# Side-chain changes in a minibinder against a Nocardia protein

The target is a pyridoxamine 5'-phosphate oxidase-like protein from Nocardia: MSIGLFGDLDGRRRVVDLSTAEAMRLLAGTLFGRVMFTREALPSMCLVNHLVEDDGTVVLRAGLIAPSSGVLRAGQRDVLAYEADEFDPVRYVGWSVVVVGFASVVTDSALLAGYRERLPAWGQSDTFLAIEPSTITGARLVDKSQQSAL

The starting design is a 93-residue minibinder: MSEEERMEERFAERYRELFGMSFELRAREREVNRVYIRRLAEAKSEEEKERILEEWGRESFEVWERRYEVAGAIAAVMLAQAEFREEMRRRRS

The predicted pose of the binder on its target:
Amino acid sequence: MSIGLFGDLDGRRRVVDLSTAEAMRLLAGTLFGRVMFTREALPSMCLVNHLVEDDGTVVLRAGLIAPSSGVLRAGQRDVLAYEADEFDPVRYVGWSVVVVGFASVVTDSALLAGYRERLPAWGQSDTFLAIEPSTITGARLVDKSQQSAL
Amino acid sequence: MSEEERMEERFAERYRELFGMSFELRAREREVNRVYIRRLAEAKSEEEKERILEEWGRESFEVWERRYEVAGAIAAVMLAQAEFREEMRRRRS
Repeated sequence: MSIGLFGDLDGRRRVVDLSTAEAMRLLAGTLFGRVMFTREALPSMCLVNHLVEDDGTVVLRAGLIAPSSGVLRAGQRDVLAYEADEFDPVRYVGWSVVVVGFASVVTDSALLAGYRERLPAWGQSDTFLAIEPSTITGARLVDKSQQSAL
Repeated sequence: MSEEERMEERFAERYRELFGMSFELRAREREVNRVYIRRLAEAKSEEEKERILEEWGRESFEVWERRYEVAGAIAAVMLAQAEFREEMRRRRS
């Protein structure tokens, strides 16, 4: 019995755009997200932790991404999409933010030492990716009776 | 309204559609989990539990796959919007 989910979005909830500043603030205030790759038919999504630097750079600890297929190696960069969200399953409200930008492998040893401390390992990963956002967008899912507060 | 303003409104509408789909899928993900957690708690045999786990895995994967398709569509719109804005800037110079 899962038919009630559409009803909640049909009548009582509204999707509201986020400003760039709000989207970055929300992203910076969270710890985890999902990386999406544009590789062939193989699944290319991975849960990773992140931080956001003061200049807007998004740094991922990304050892669960399989760089051996050649997407990102030292000295290379590629476009990545990164999504973070929060969803309240009781109130049926939340937000989602997507970042698109060029990502490259962090190789500076001083930066790596700092990032290892700030982004604890979830496995055996020692690979860090820095995304320089080209664009960021997001939305909130709000209750219509309360959307003016947002 | 200028053509540029009309295009930006189209991008905003597309985002609302896609993020709306993303939120619906997030909600469905939670409902699927709630339903199957309950079914496992009510199961009376190991055979029934195995069947429930297989069904749960299949439904969860379908939802998750659609979530990532929608997120990819959002990213595609973001890239298209960026290209549109760059073109508009070039036309003004």

The site consists mostly of target strands. Binder helix 1 lies across target V15, F87, G94 to S96 and T137 to L141. Helix 2 covers the target's nonpolar M36, M45, V98 and V100, and its charged R34, E83 and D85.

All structures and binding outcomes here are computed predictions, not laboratory measurements. Each variant is made from, and compared with, the best design so far, called the parent sequence.

## 1. E24N, R28V, Y68S

Binder E24 rests on target F6 and L9, R28 has no steady partner, and Y68 meets target M36 and M45. Predicted binding by this variant surpasses that of the parent sequence, and the changes are kept.

V28 now touches target F6, N24 makes little contact, and S68 sits against target S44 and M45. A new nonpolar contact or reduced bulk at 68 may help, but neither is isolated.

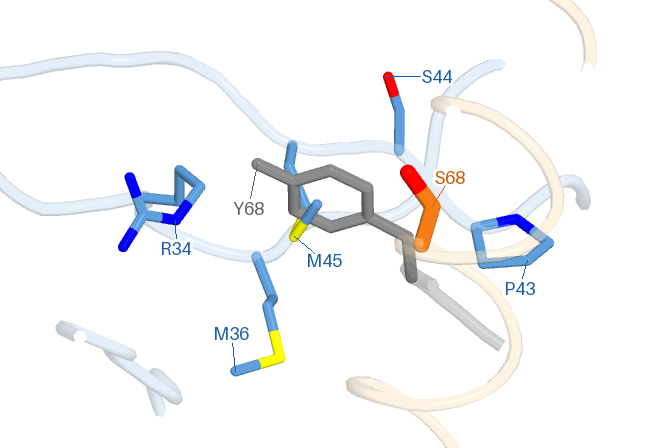
Y68S, with the old side chain gray, the new one orange, and target R34, M36, P43, S44 and M45 blue. The close-ups each come from a single predicted structure, whose polar contacts are dashed; the text goes by what most predictions agree on, which may be fewer bonds.

## 2. A27E, S68Y, M78L

Binder A27 touches target F6, F87 and Y92, S68 meets target S44 and M45, and M78 spans target V98 to V100 and T135 to T137. After these changes, the binder is predicted to bind far more loosely.

No reliable pose emerges. Charge among aromatic rings, restored bulk at 68 or a shorter reach at 78 could each contribute.

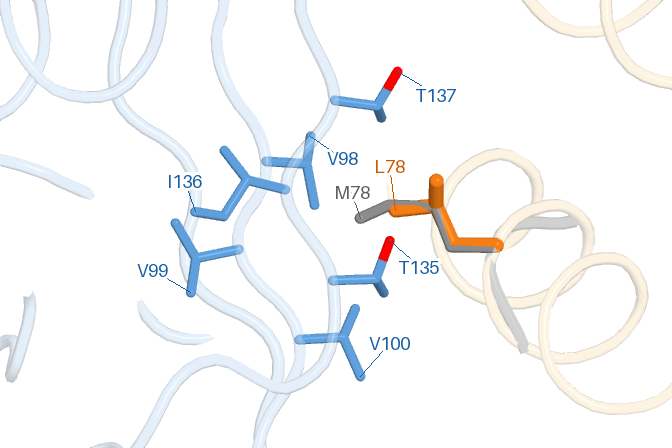
M78L laid onto the earlier pose, beside target V98 to V100 and T135 to T137.

## 3. R67L, I74L

Binder R67 forms a salt bridge with target D85 near R34, while I74 rests on target V98. These changes would seem to leave computed affinity much lower.

The binder cannot be placed with confidence. Leucine may suit the charged patch poorly, or its branching may fit badly at 74.

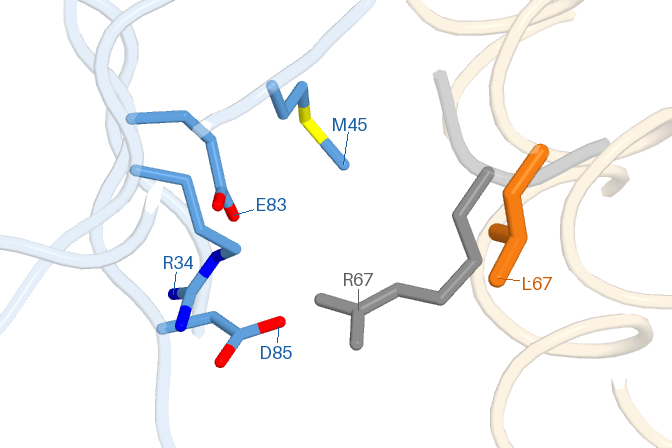
R67L laid onto the earlier pose, beside target R34, M45, E83 and D85.

## 4. G20W, I74D, M78V

Binder G20 grazes target V15, while I74 and M78 cover the patch around target V98. In prediction, this variant looks like a far worse binder than the parent sequence.

Its pose is uncertain. Burying aspartate against valine is probably costly, although the bulky tryptophan and shortened residue 78 may also matter.

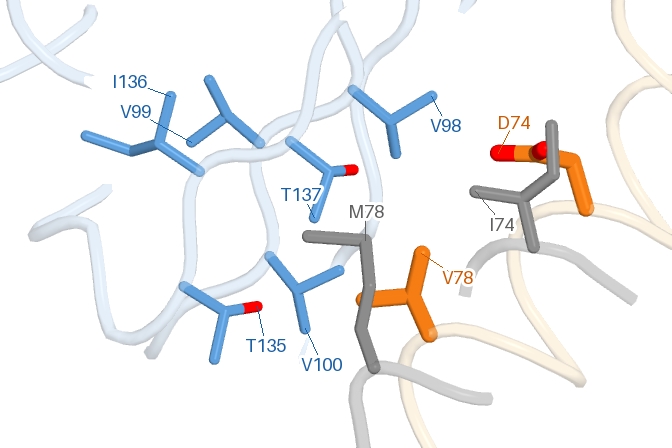
M78V and I74D beside target V98 to V100 and T135 to T137.

## 5. A27G, A71I

Binder A27 contacts target F6, F87 and Y92, and A71 touches target M36. Introducing these changes is expected to raise binding, and both carry forward.

I71 reaches target M36, M45 and E83, G27 nearly loses contact, and binder R67 regains a salt bridge to target E83 that was lost in variant 1. Isoleucine plausibly fills space that alanine leaves empty, though glycine may contribute too.

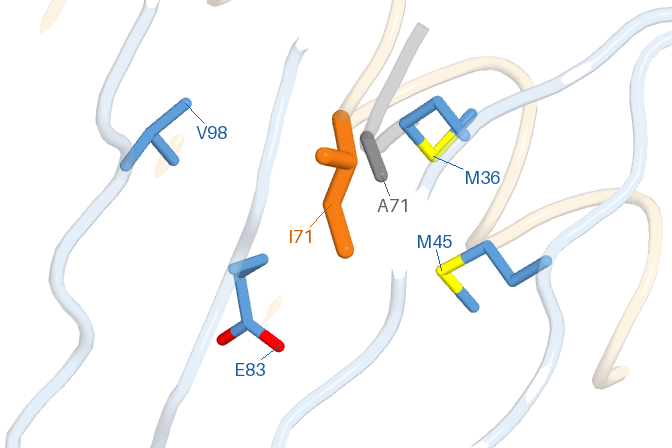
A71I beside target M36, M45, E83 and V98.

## 6. W64Q, I71T

Binder W64 lies on target M45, and I71 on target M36, M45 and E83. There is reason to expect that these changes make binding neither stronger nor weaker, so the parent sequence stays.

Q64 only brushes target M45, T71 keeps target M36 and E83, and the bridge from R67 to target E83 disappears. The lost contacts appear dispensable here.

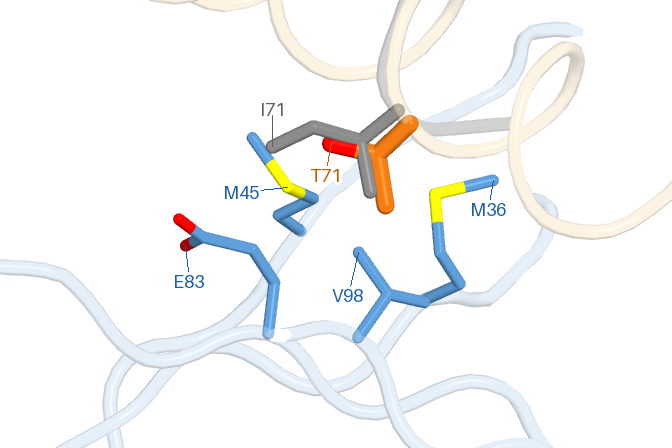
I71T beside target M36, M45, E83 and V98.

## 7. F19Y, I71F

Binder F19 covers target S96, V98 and T137 to A139, while I71 meets target M36, M45 and E83. Modelled binding resembles that of the parent sequence, which is retained.

Y19 adds hydrogen bonds to the target backbone at V98 and T137, and F71 extends to target R34, A81, Y82 and V98. These gains may be offset as R67 loses its bridge to target E83 and S68 leaves target M45.

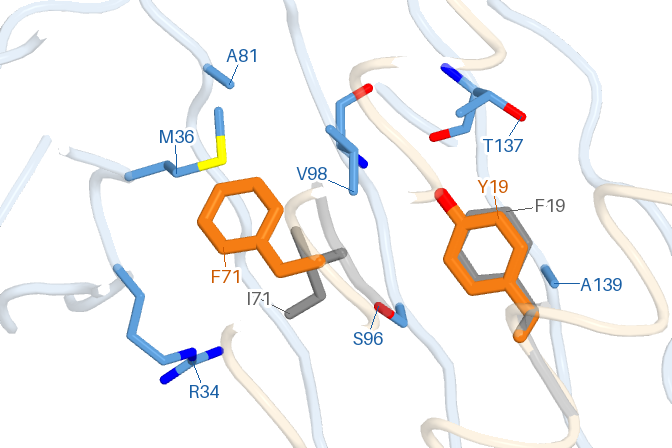
F19Y and I71F beside target R34, M36, A81, V98 and T137.

## 8. E31D, E69N

Binder E31 has no steady target contact, and E69 only skims target P43. After these changes, the binder is expected to bind much more loosely.

There is no dependable pose, and the sparse original contacts do not explain the loss.

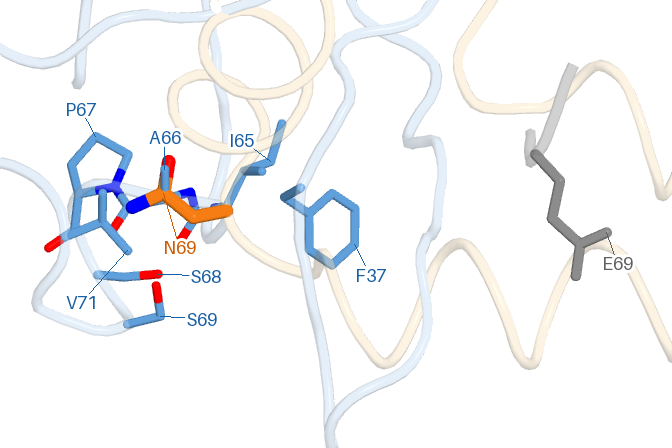
E69N laid onto the earlier pose, with target F37, I65 to S69 and V71.

## 9. G20L, G72T

Binder G20 and G72 scarcely reach target V15 and M36, respectively. These changes would seem to leave predicted affinity higher, and both enter the parent sequence.

L20 settles on target V15, T72 and E69 on target P43, and V28 on target F6. Binder S68 gains a hydrogen bond to the backbone of target P43. Replacing the glycines may both fill gaps and steady the helices.

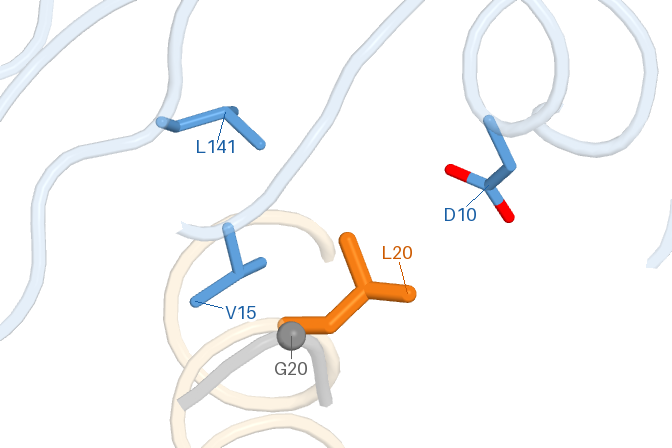
G20L beside target D10, V15 and L141.

## 10. F23I, N24D, G27D

Binder F23 covers target G94 to S96 and A139 to L141, N24 hydrogen-bonds to target Y92, and G27 grazes target F6, F87 and Y92. The modelled variant looks like a far worse binder than the parent sequence.

No pose is trustworthy. Losing a broad ring over the strands, or adding acids beside aromatic residues, could be responsible.

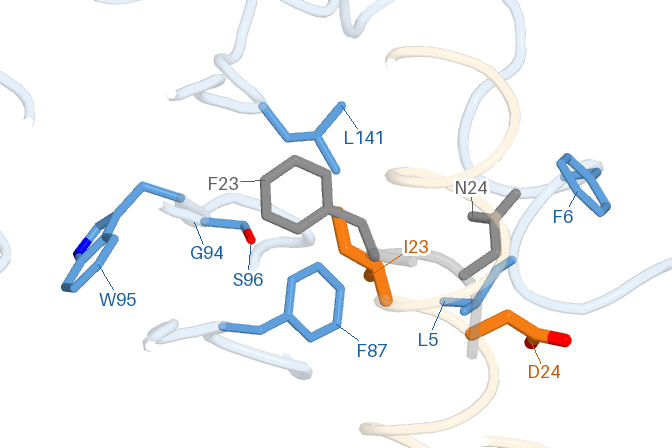
F23I and N24D beside target F6, F87, G94 to S96 and L141.

## 11. F19W, I74M

Binder F19 and I74 share target V98, with F19 also covering target S96 and T137 to A139. Introducing these changes is predicted to lower binding sharply.

The binder's placement is unresolved. Both replacements are nonpolar, which suggests a problem of shape around target V98.

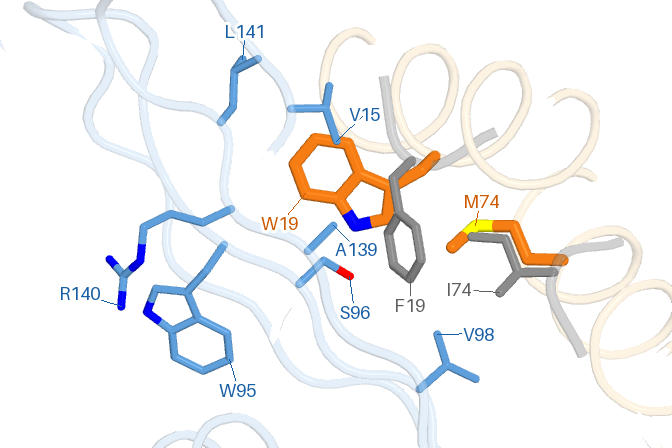
F19W and I74M beside target V15, S96, V98 and A139.

## 12. G27E, R67Y, M78Q

Binder G27 skims the target's aromatic patch, R67 bridges to target E83 and D85, and M78 spans the strands around target V99 and I136. There is reason to expect that these changes make binding much weaker.

Yet hydrogen bonds form from E27 to target Y92, Y67 to target E83 and D85, and Q78 to target V98, T135 and T137. They may not repay the cost of stripping water from polar groups, especially as binder N24 and S68 lose their own hydrogen bonds.

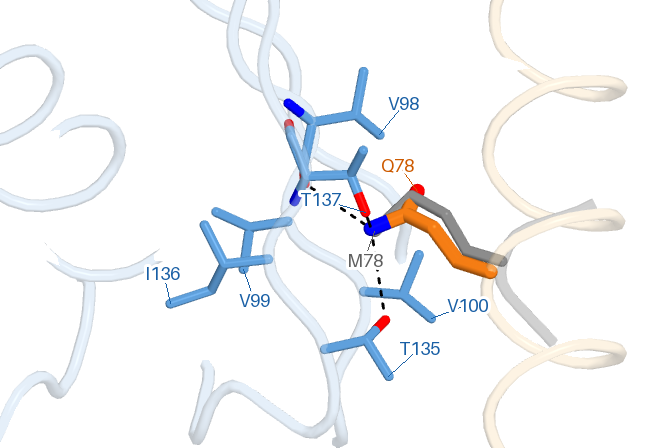
M78Q beside target V98 to V100 and T135 to T137.

## 13. Y15H, T72F, M78L

Binder Y15 touches target T137, T72 meets target P43, and M78 lies across the strands around target V99 and I136. Computed binding trails that of the parent sequence.

H15 hydrogen-bonds to target D17 and T137, and F72 adds target M36 and F37, but L78 loses target V99 and I136. Every variant replacing M78 has fared worse, hinting that its long, flexible chain matters, although none changes it alone.

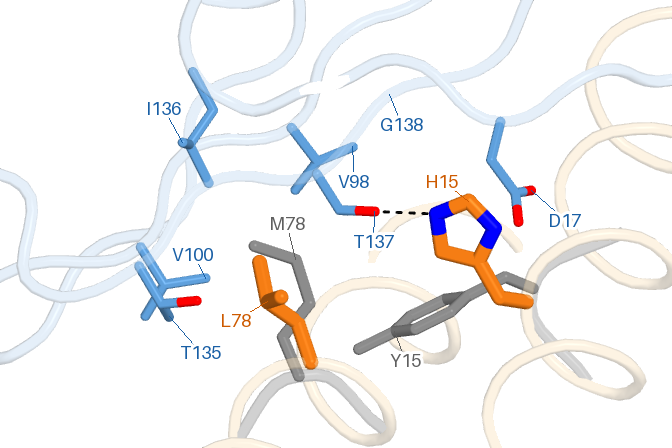
M78L and Y15H beside target D17, V98, V100 and T135 to G138.

## 14. R16I, F23M, S68Q

Binder R16 pairs with target D17, F23 covers the strands around target W95, and S68 hydrogen-bonds to target P43. After these changes, the binder is predicted to hold far more loosely.

It adopts a different pose, with I16 on target R13, V15 and L141, M23 on target F87, P89 and Y92, and Q68 hydrogen-bonded to target R34. The original residues may together set the binder's position.

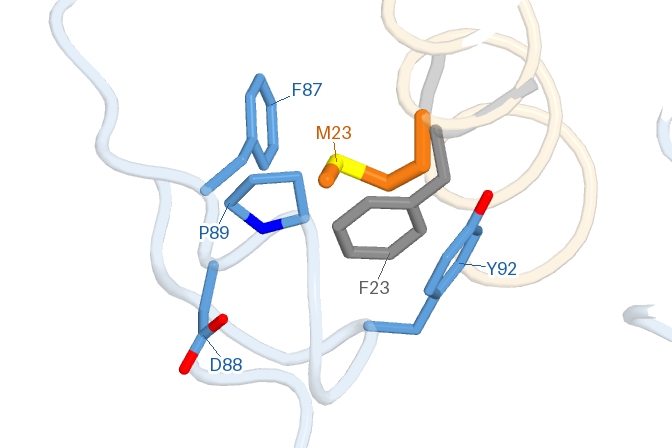
F23M with the old binder laid onto the new pose, beside target F87, D88, P89 and Y92.

## 15. W64M, R67Q

Binder W64 contacts target R34 and M45, while R67 forms salt bridges with target E83 and D85. In prediction, this variant looks neither better nor worse than the parent sequence, which stays.

M64 still rests on target M45, but Q67 only brushes target R34 and M45. The salt bridges may be worth little overall, perhaps because arginine also repels target R34.

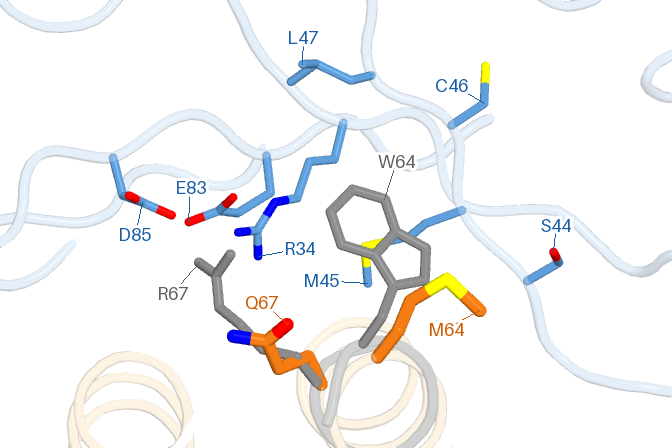
W64M and R67Q beside target R34, M45, E83 and D85.

## 16. R26Y, R30I, I71V

Binder R26 bridges to target D85, R30 touches target P89, and I71 meets target M36, M45 and E83. Introducing these changes is expected to lower binding.

Y26 hydrogen-bonds to target D85, I30 contacts target F87 and P89, and V71 loses target M45. Threonine loses that same contact without evident cost in variant 6, so the missing arginines are the likelier cause.

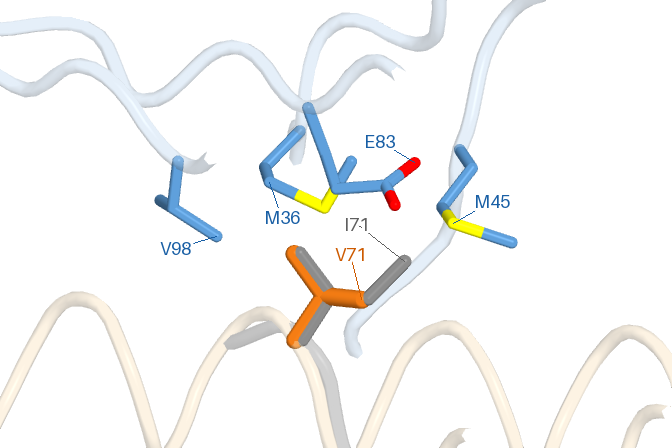
I71V beside target M36, M45, E83 and V98.

## 17. Y15K, F19W

Binder Y15 rests on target T137, and F19 on target S96, V98 and T137 to A139. These changes would seem to leave modelled affinity lower.

K15 hardly reaches target T137, W19 adds target V15 and V97, and N24 loses its hydrogen bond to target Y92. As in variant 11, tryptophan may be too large, though losing the tyrosine could also matter.

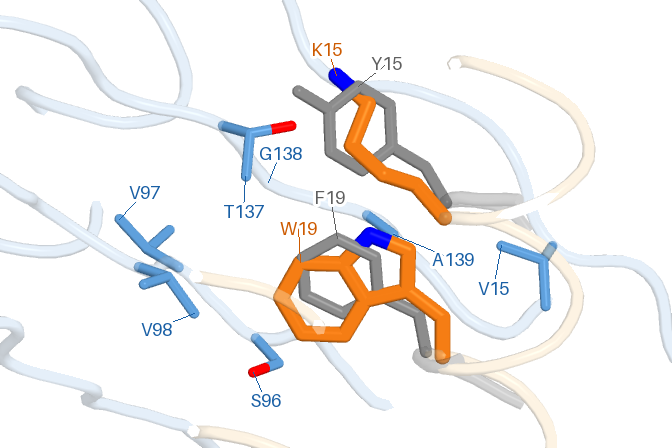
F19W and Y15K beside target V15, S96 to V98 and T137 to A139.

## The resulting design

Variant 9 is the best overall, with far better predicted binding than the start. It carries G20L, E24N, A27G, R28V, Y68S, A71I and G72T.

Its sequence is: MSEEERMEERFAERYRELFLMSFNLRGVEREVNRVYIRRLAEAKSEEEKERILEEWGRESFEVWERRSEVITAIAAVMLAQAEFREEMRRRRS

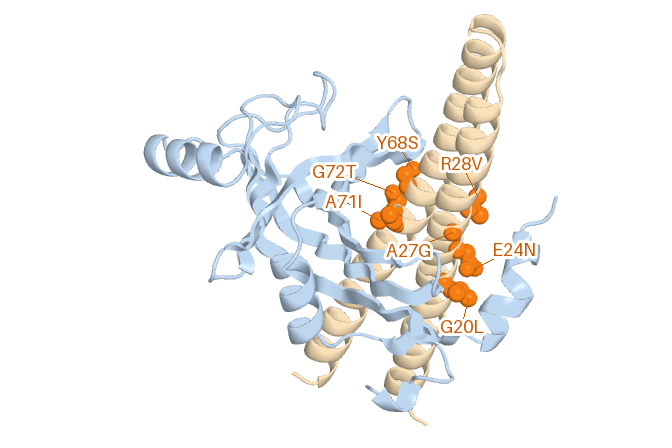
The final complex, with the target pale blue, the binder pale orange and side chains that differ from the start as orange spheres.

The predictions favor a binder with a nonpolar core over the target strands: phenylalanine-sized rings at 19 and 23, isoleucine at 74 and methionine at 78. Around it, they favor Y15 on target T137, with R16 and R26 facing target D17 and D85.

The predicted gains come from grouped changes that place medium-sized side chains at binder positions 20, 28, 71 and 72, against target V15, F6, M36 and P43, respectively. They also put small residues at 27 and 68 and a neutral hydrogen-bonding residue at 24. Positions 64, 67 and 71 tolerate some alternatives.

The predictions disfavor variants with acids at 27 or 74, tryptophan at 19, bulk at 68, or replacements for F23 or M78, although none of these is tested alone. Added hydrogen bonds and contacts appear to be no substitute for a well-fitted core.